A histidine sat in a loop just past the end of a β-strand, with hydrophobic and charged side chains close by. It marked the site on a bacterial cupin domain-containing protein where a nanobody (VHH) was modelled to bind.

Target sequence, which may be one domain of the protein: MEQLVEVINLWADEEGVSHFRDIKIPLNAHPMGGALSEPLKTSGLWFRQTEENQDLGWHPAPRRQLVVTLSGGVAELTASDGEARLIHPGDIVLVEDTFGQGHKSKAFDGLPRNSIFIALED

Starting nanobody: QVQLVESGGSLVQPGGSLRLSCAASGRTFSIREIGWFRQAPGKEREFVAAISLKTGITNYADSAKGRFTLSRDNTKNTVYLQMNSLKPDDTAVYYCAALLTSRVPGVPENYDYWGQGTQVTVSS

A model of the two together, with the target as the first chain:
């Protein structure tokens, strides 16, 4: 069985149109058991809560970051190419649409969410 | 590769109950959601209900809300659709389908694997 972590990637093309793709982060077996990816450098981390019935219009990502949904409801993210994805607790989104039209987000089921935003250093 | 096998379809009287099963095999750890669809003769395939295998969160079509309940048995890689208060309009072939991506459920084109279907007939 291949060991990996799946990440949903929201990115912007040269014209500023955002798109989804799926990334797989490989994990290497660890001598003490389990598996570990190569390290990622980070520059900051935020704990975030969204309110009930959250609905944000078009906006680009403030920076290149991971959004890790910890608990709560399901988010719907819509890219400017028209594709939508449902983000469940446990999903990881790499948000890289830092220019262009960006994306929309809303509470698909109307419930609040808890998440972590992790700014990636490059 | 994922294989899905539906079972439990039967002839039942109006007001009756039926439980459908969707048994998954193969690379089942890759499945994010199992959805149920149905298709009556001469009609398009329509969404009935879906369950996230990651979180257990369920979604139901309006025609199913309050009457149908999804559940799962992780030890058997099986999802169940409990159908109560059945009506003649529920007569259809019921299909389960596996969604392996974060694409929106309820859209048949987003599902990666399909079972062969099980017939449910509701008549007096």
């Amino acid at each position: 069985m291949e060991q990996l972590v799946e990440v949903i990637n929201l990115w912007a093309d040269e014209e500023g149109v955002s798109h989804f793709r799926d990334i797989k982060i490989p994990l290497n077996a660890h001598p003490m058991g389990g598996a570990l990816s190569e390290p990622l450098k980070t520059s900051g981390l935020w704990f975030r809560q969204t309110e009930e019935n959250q609905d944000l219009g078009w906006h680009p990502a403030p920076r290149r970051q991971l959004v890790v949904t910890l608990s709560g409801g399901v988010a719907e993210l819509t890219a400017s190419d028209g594709e939508a994805r449902l983000i469940h607790p446990g999903d990881i989104v790499l948000v890289e649409d830092t220019f262009g039209q960006g994306h929309k987000s809303k509470a698909f089921d109307g419930l609040p969410r808890n998440s972590i935003f992790i700014a990636l250093e490059d | 590769q994922v294989q899905l096998v539906e079972s439990g379809g039967s002839l039942v009287q109006p007001g009756g109950s039926l439980r459908l099963s969707c048994a998954a095999s193969g690379r089942t750890f890759s499945i994010r959601e199992i959805g149920w669809f149905r298709q009556a003769p001469g009609k398009e395939r329509e969404f009935v209900a879906a369950i996230s295998l990651k979180t257990g969160i369920t979604n139901y079509a309006d025609s199913a809300k309050g009457r149908f309940t999804l559940s799962r048995d992780n030890t058997k890689n099986t999802v169940y659709l409990q159908m109560n208060s059945l009506k003649p309009d529920d007569t259809a072939v019921y299909y389960c389908a596996a969604l392996l991506t974060s694409r929106v459920p309820g859209v048949p084109e987003n599902y990666d694997y399909w079972g062969q279907g099980t017939q449910v007939t509701v008549s007096s």

All structures and binding outcomes here came from computational prediction, and none was measured. Residues are numbered sequentially along each chain, without an antibody numbering scheme.

The histidine was the target's H88, and the starting binder rested T55 of CDR2 against it. Binder R32 (CDR1) and K54 (CDR2) formed salt bridges with target D91. CDR3 followed the strand: S102 hydrogen-bonded to target R85 and, backbone to backbone, to L86, while binder R103, V104 and P105 lay over target A84 through L86. Each trial was made on the running best and compared with it.

## Trial 1: N59F

With N59F in CDR2, predicted binding was stronger, and the variant became the running best. The asparagine had only grazed target F108, whereas the phenylalanine packed against V74, L86 and F108. These target residues formed a hydrophobic patch, which probably suited a nonpolar ring better than a polar amide.

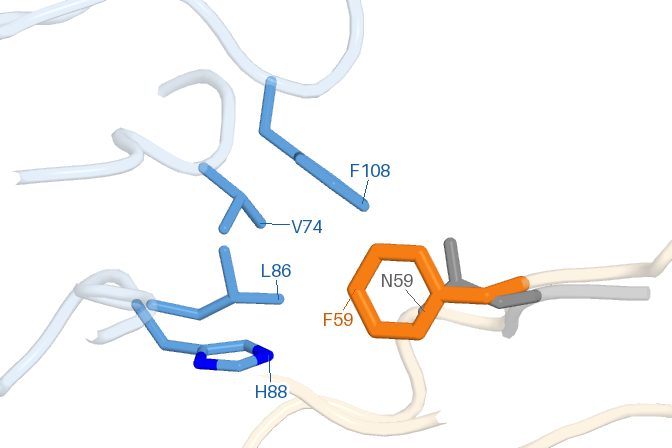
N59F beside target V74, L86, H88 and F108, with the old side chain in gray, the new one in orange and target residues in blue. The close-ups each come from a single predicted structure, whose polar contacts are dashed; the text goes by what most predictions agree on, which may be fewer bonds.

## Trial 2: S52R

The CDR2 mutation S52R was predicted to be severely damaging and was dropped. The serine had made only glancing contact with target H88, and with arginine the binder could not be placed reliably. A long, charged side chain may have had no room so near the histidine.

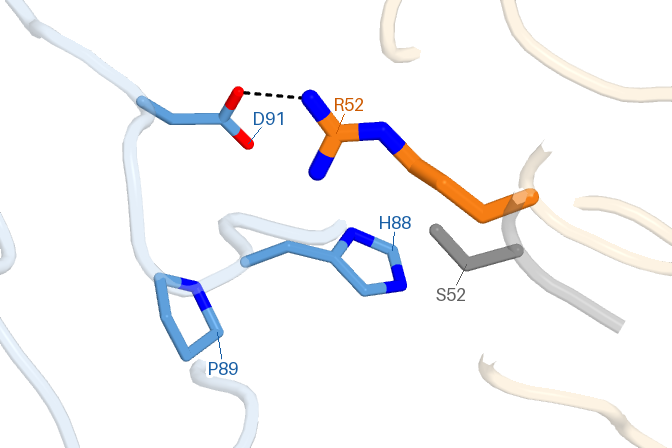
S52R with target H88, P89 and D91.

## Trial 3: R103K

R103K in CDR3 left predicted binding about the same, so arginine stayed. In the running best it formed a salt bridge with target E83 but also sat near the positive charge of R85. Lysine lost the bridge and leaned on target R85. Attraction and repulsion may have roughly offset each other for arginine, leaving little to lose.

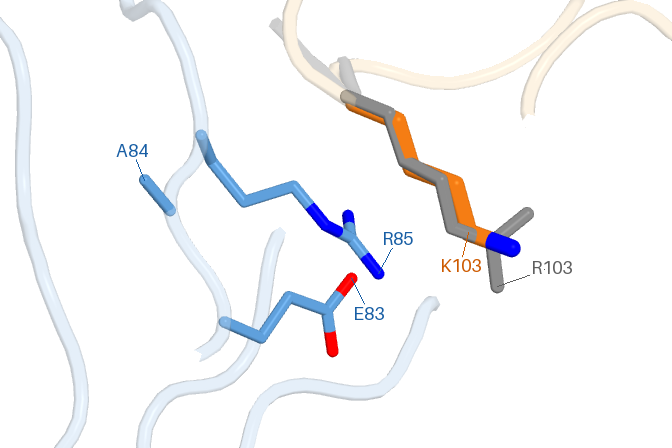
R103K with target E83, A84 and R85.

## Trial 4: S102Y

S102Y in CDR3 underperformed badly in silico and was discarded. Besides hydrogen-bonding to target R85 and the L86 backbone, the serine had nestled against I8 and R85. The tyrosine variant yielded no dependable model of the complex. Backbone pairing holds two chains close together, so a large ring plausibly could not fit.

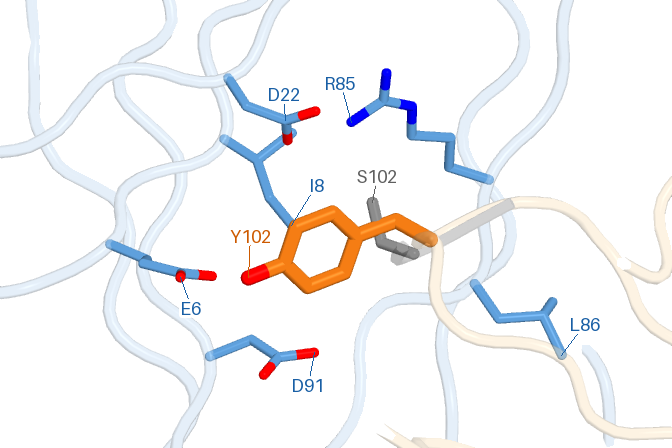
S102Y among target I8, D22, R85 and L86.

## Trial 5: I57S

I57S in CDR2 was expected to reduce affinity and was not kept. Isoleucine had covered target V74, H88 and P89, while serine instead hydrogen-bonded to target D109. Binder R32, S52 and K54 all gained contacts with target H88, but these apparently did not repay the lost nonpolar packing.

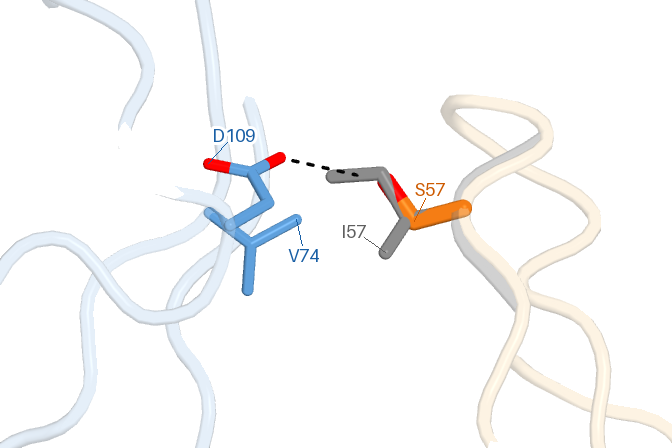
I57S with target V74 and D109, the old binder laid onto the new pose.

## Trial 6: L53R

L53R, also in CDR2, was predicted to be tolerated without benefit, and the running best stood. Neither side chain made lasting contact with the target. The neighbouring binder K54 lost its salt bridge to target D91, which suggested that this bridge contributed little.

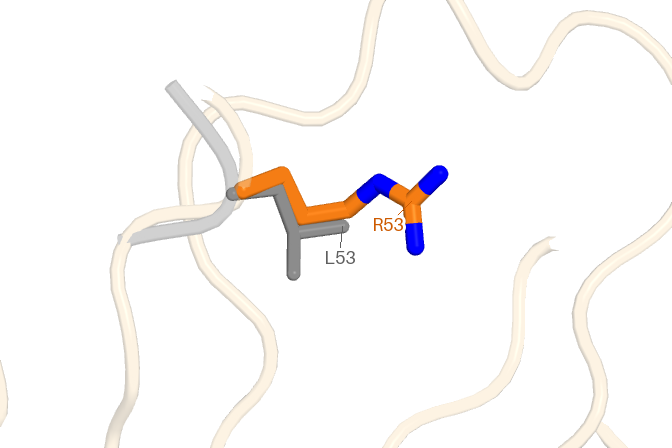
L53R, with no target residue near enough to be drawn.

## Trial 7: E33D, T101V, R103E, V104G

Combining E33D in CDR1 with T101V, R103E and V104G in CDR3 made predicted binding far weaker, and the set was rejected. Binder E33 and T101 had only brushed target H88 and D22, respectively. Binder R103 had paired with target E83, and V104 had covered target A84, R85 and L86.

No reliable pose emerged. Glutamate may have been repelled by target E83, and glycine would have removed packing and loosened the loop, but this trial could not assign blame to any one mutation.

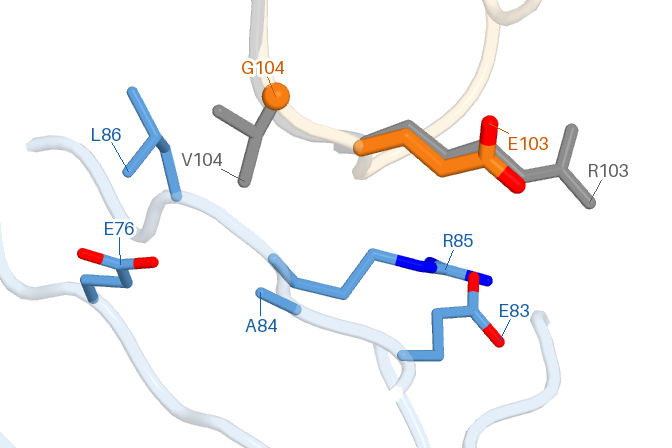
R103E and V104G near target E83, A84, R85 and L86, the variant laid onto the earlier design's pose.

## Trial 8: G106S

G106S in CDR3 made predicted binding far stronger and was carried forward. Neither glycine nor serine had a steady contact with the target. Elsewhere, binder R32 gained a hydrogen bond to the backbone of target L86 and binder T55 gained one to target H88, while binder V104 lost its packing on target R85 and L86.

Serine allows fewer backbone conformations than glycine, so it may have steadied CDR3 in a useful shape. Contacts at the mutated position did not explain the gain.

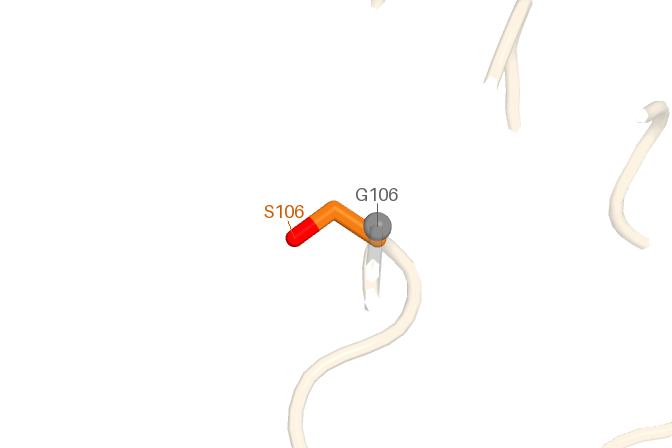
G106S, with no target residue close enough to appear.

## Trial 9: E33D, F59L, T101V, R103K

The variant carrying E33D, F59L, T101V and R103K outperformed the running best in silico and replaced it. In CDR1, D33 gave up the hydrogen bond that E33 had by then formed with target H88. In CDR2, L59 kept contact with target F108 but not with L86 or H88. In CDR3, V101 packed against target D22, which threonine had hardly reached, and K103 stayed on target R85 without the bridge to E83.

Binder T55 also gained packing on target H88, as did binder V104 on target L86. A closer overall fit may have outweighed the losses, though the credit belonged to the set as a whole.

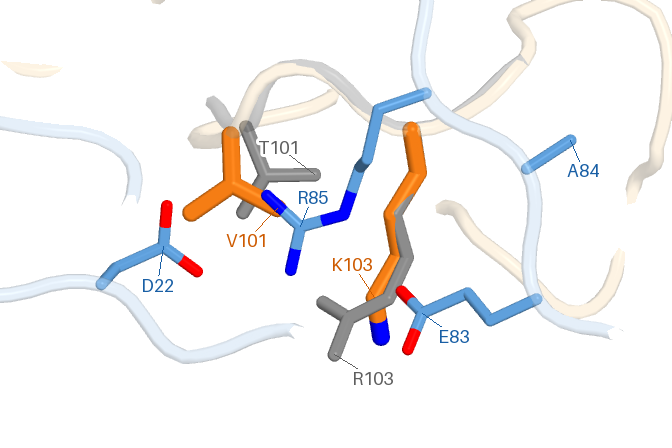
R103K and T101V with target D22, E83, A84 and R85.

## Trial 10: S102L

S102L was expected to reduce affinity sharply, so serine remained. The serine had still been tucked against target I8 and R85, bonded to R85 and the L86 backbone, whereas the leucine variant could not be positioned with confidence. Together with S102Y, this suggested a tight spot suited to a small side chain that can hydrogen-bond.

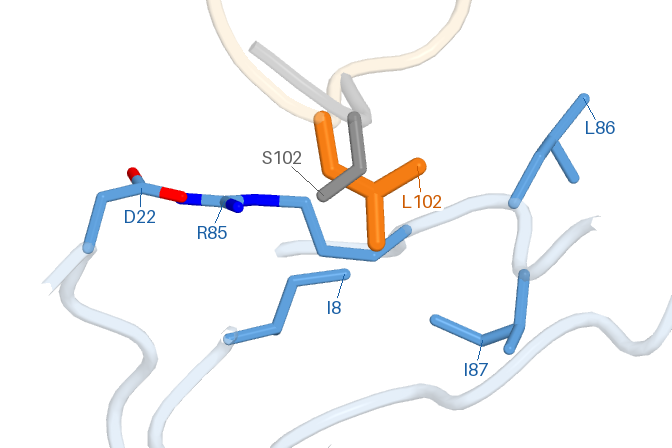
S102L near target I8, D22, R85 and L86, the variant laid onto the earlier design's pose.

## Trial 11: I57S

Tried on the newer running best, I57S gave much weaker predicted binding and was set aside. Isoleucine had packed against target V74 and H88, which serine scarcely reached. Binder T55 also lost its hydrogen bond to target H88, and binder V101 its packing on target D22. The isoleucine therefore seemed to help seat the wider interface.

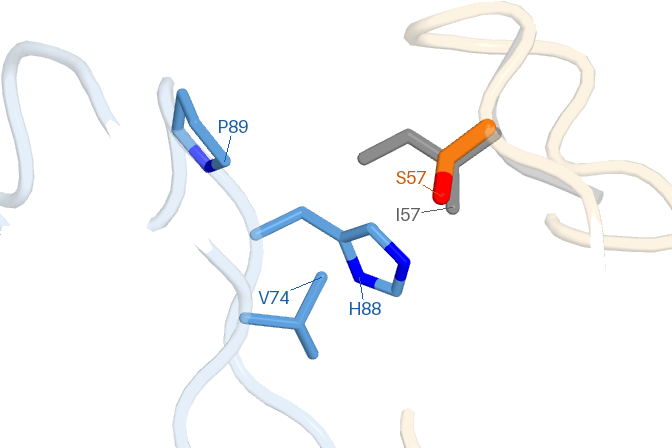
I57S with target V74, H88 and P89.

## Trial 12: F29Y, S52T, T55V, K103D

Together, F29Y, S52T, T55V and K103D were predicted to be highly damaging, and none was kept. Binder F29 in CDR1 had no steady target contact, S52 had skimmed target H88, T55 had bonded to and packed against that histidine, and K103 had rested on target R85.

The variant had no trustworthy pose. Valine resembles threonine in shape but lacks its hydroxyl, and aspartate would bring negative charge near target E83. Either could have mattered, but neither was tested alone.

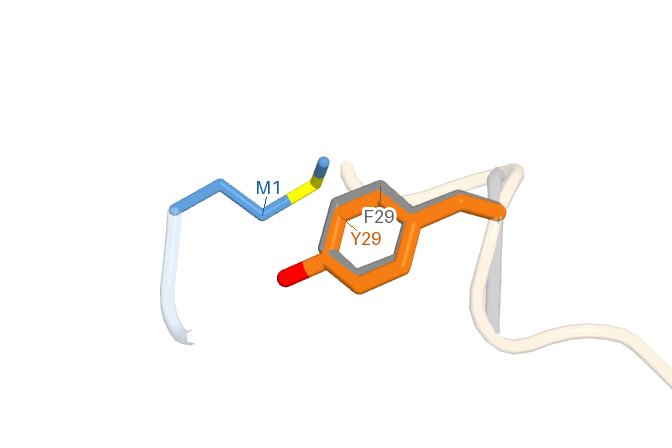
F29Y with target M1, the variant laid onto the earlier design's pose.

## Trial 13: R32H, T55Q, S102G, V104Y

Predicted binding fell steeply with R32H, T55Q, S102G and V104Y, leaving the running best unchanged. Binder R32 had held target D91 and the L86 backbone, T55 had held target H88, and S102 and V104 had lain along the target strand. No convincing complex was found. With contact residues altered in all three CDRs at once, the individual effects could not be separated.

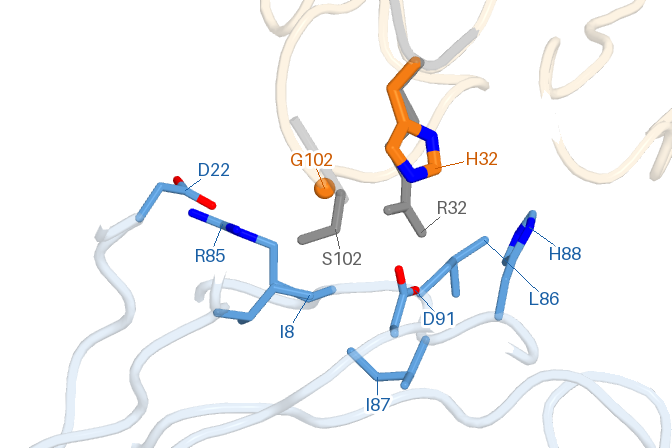
S102G and R32H near target I8, R85, L86 and D91, the variant laid onto the earlier design's pose.

## Trial 14: V101T, K103R, V104R, V107K

The CDR3 set V101T, K103R, V104R and V107K roughly matched the running best in silico and was not adopted. T101 loosened the contact with target D22, and R103 restored both the bridge to target E83 and the like-charge approach to R85. R104 kept target A84, lost L86 and formed a salt bridge with E76. Binder position 107 stayed clear of the target. The added salt bridges may simply have balanced the lost packing and added repulsion.

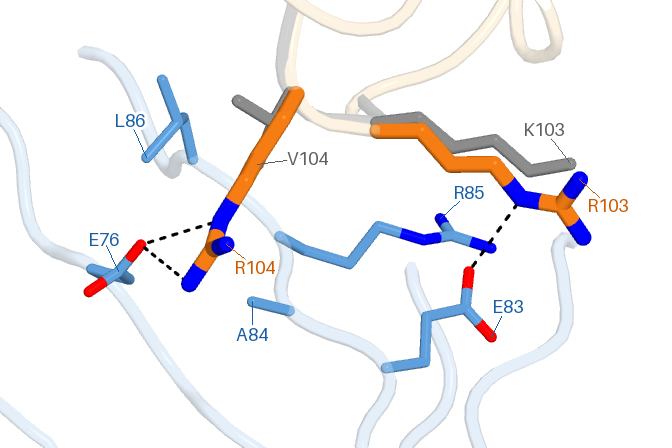
K103R and V104R with target E76, E83, A84, R85 and L86.

## Trial 15: L59I

L59I in CDR2 was predicted to be neutral, and leucine was retained. Both isomers packed against target F108, which suggested that a hydrophobic contact mattered more here than the exact branching.

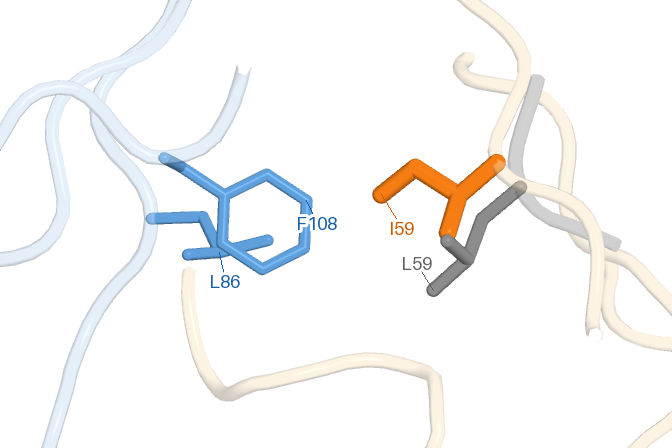
L59I with target L86 and F108.

## Trial 16: T55S, I57L, S102A, P105L

With T55S, I57L, S102A and P105L, the binder underperformed by a wide margin in silico and was discarded. It was modelled in a different pose. Binder S55 bonded to target E6 instead of H88, and L57 left target V74 and H88 for E6 and K24. Binder A102 paired with the backbone of target P89 instead of L86 and touched G90, while L105 lost the proline's contact with target L86.

Several modest changes together apparently undid the original fit, so the new contacts said little about any single mutation.

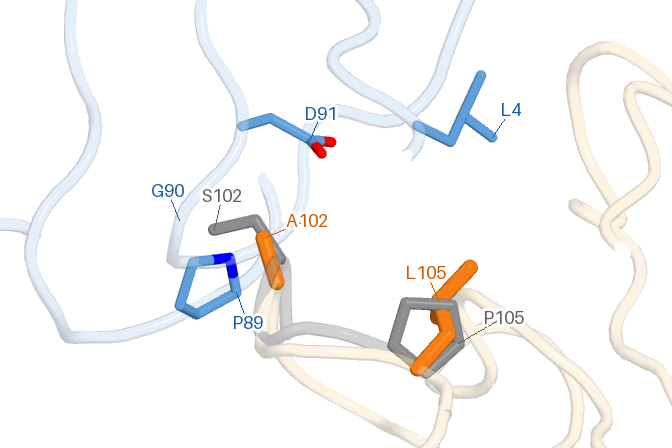
S102A and P105L with target L4, P89, G90 and D91, the old binder laid onto the new pose.

## Trial 17: T55L, I57V, V101I, S102L

T55L, I57V, V101I and S102L were jointly expected to reduce affinity greatly and were rejected. The original CDR2 residues had engaged target H88 and V74, and the CDR3 pair had engaged target D22, I8, R85 and L86. The variant could not be placed reliably. S102L had done the same alone and may have been sufficient here, leaving the effects of the others unknown.

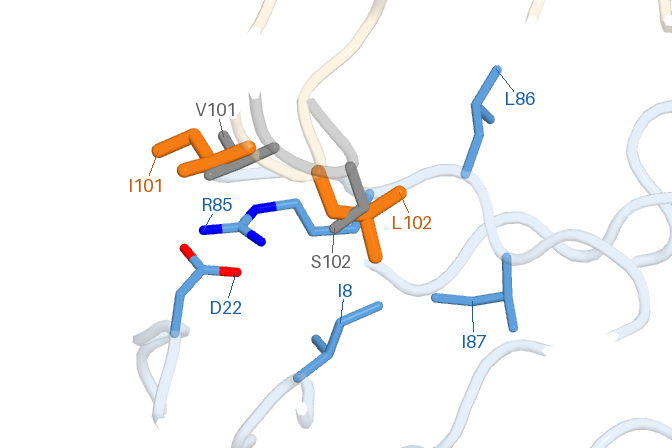
S102L and V101I near target I8, D22, R85 and L86, the variant laid onto the earlier design's pose.

## The final design

The overall best came from trial 9. It differed from the start by E33D, N59L, T101V, R103K and G106S, and its predicted binding was far stronger, with a confidently modelled interface.

Final sequence: QVQLVESGGSLVQPGGSLRLSCAASGRTFSIRDIGWFRQAPGKEREFVAAISLKTGITLYADSAKGRFTLSRDNTKNTVYLQMNSLKPDDTAVYYCAALLVSKVPSVPENYDYWGQGTQVTVSS

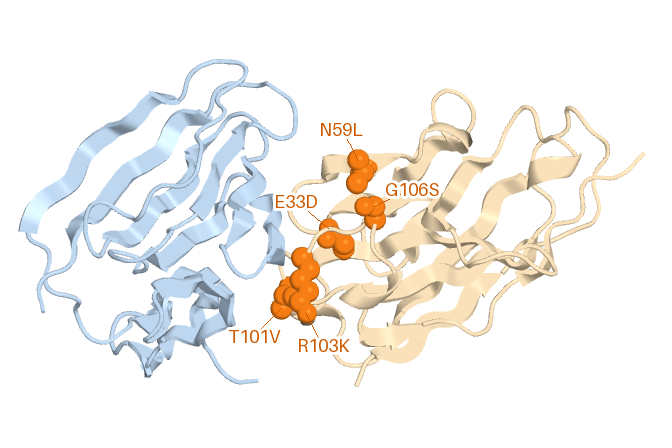
The whole final complex, with the target in pale blue, the binder in pale orange and side chains that differ from the start as orange spheres.

## What the predictions favored

The predictions favored a CDR3 lying close along the target strand, with serine at binder position 102 against target I8, R85 and L86. Around it, V101, V104 and P105 supplied packing, and lysine or arginine served at 103. Serine at 106 was strongly preferred to glycine despite making no steady contact.

Near target H88, the favored binder had a hydrogen-bonding threonine at 55 and a hydrophobic isoleucine at 57. A nonpolar residue at 59, whether phenylalanine, leucine or isoleucine, covered target F108, and arginine at 32 reached target D91 and the L86 backbone.

The clearest things to avoid in the binder were bulky residues at 102, arginine at 52 and serine at 57. Acidic residues at 103 and replacements of R32 or T55 also deserved caution, although they appeared only in combinations predicted to be damaging and were never tried alone.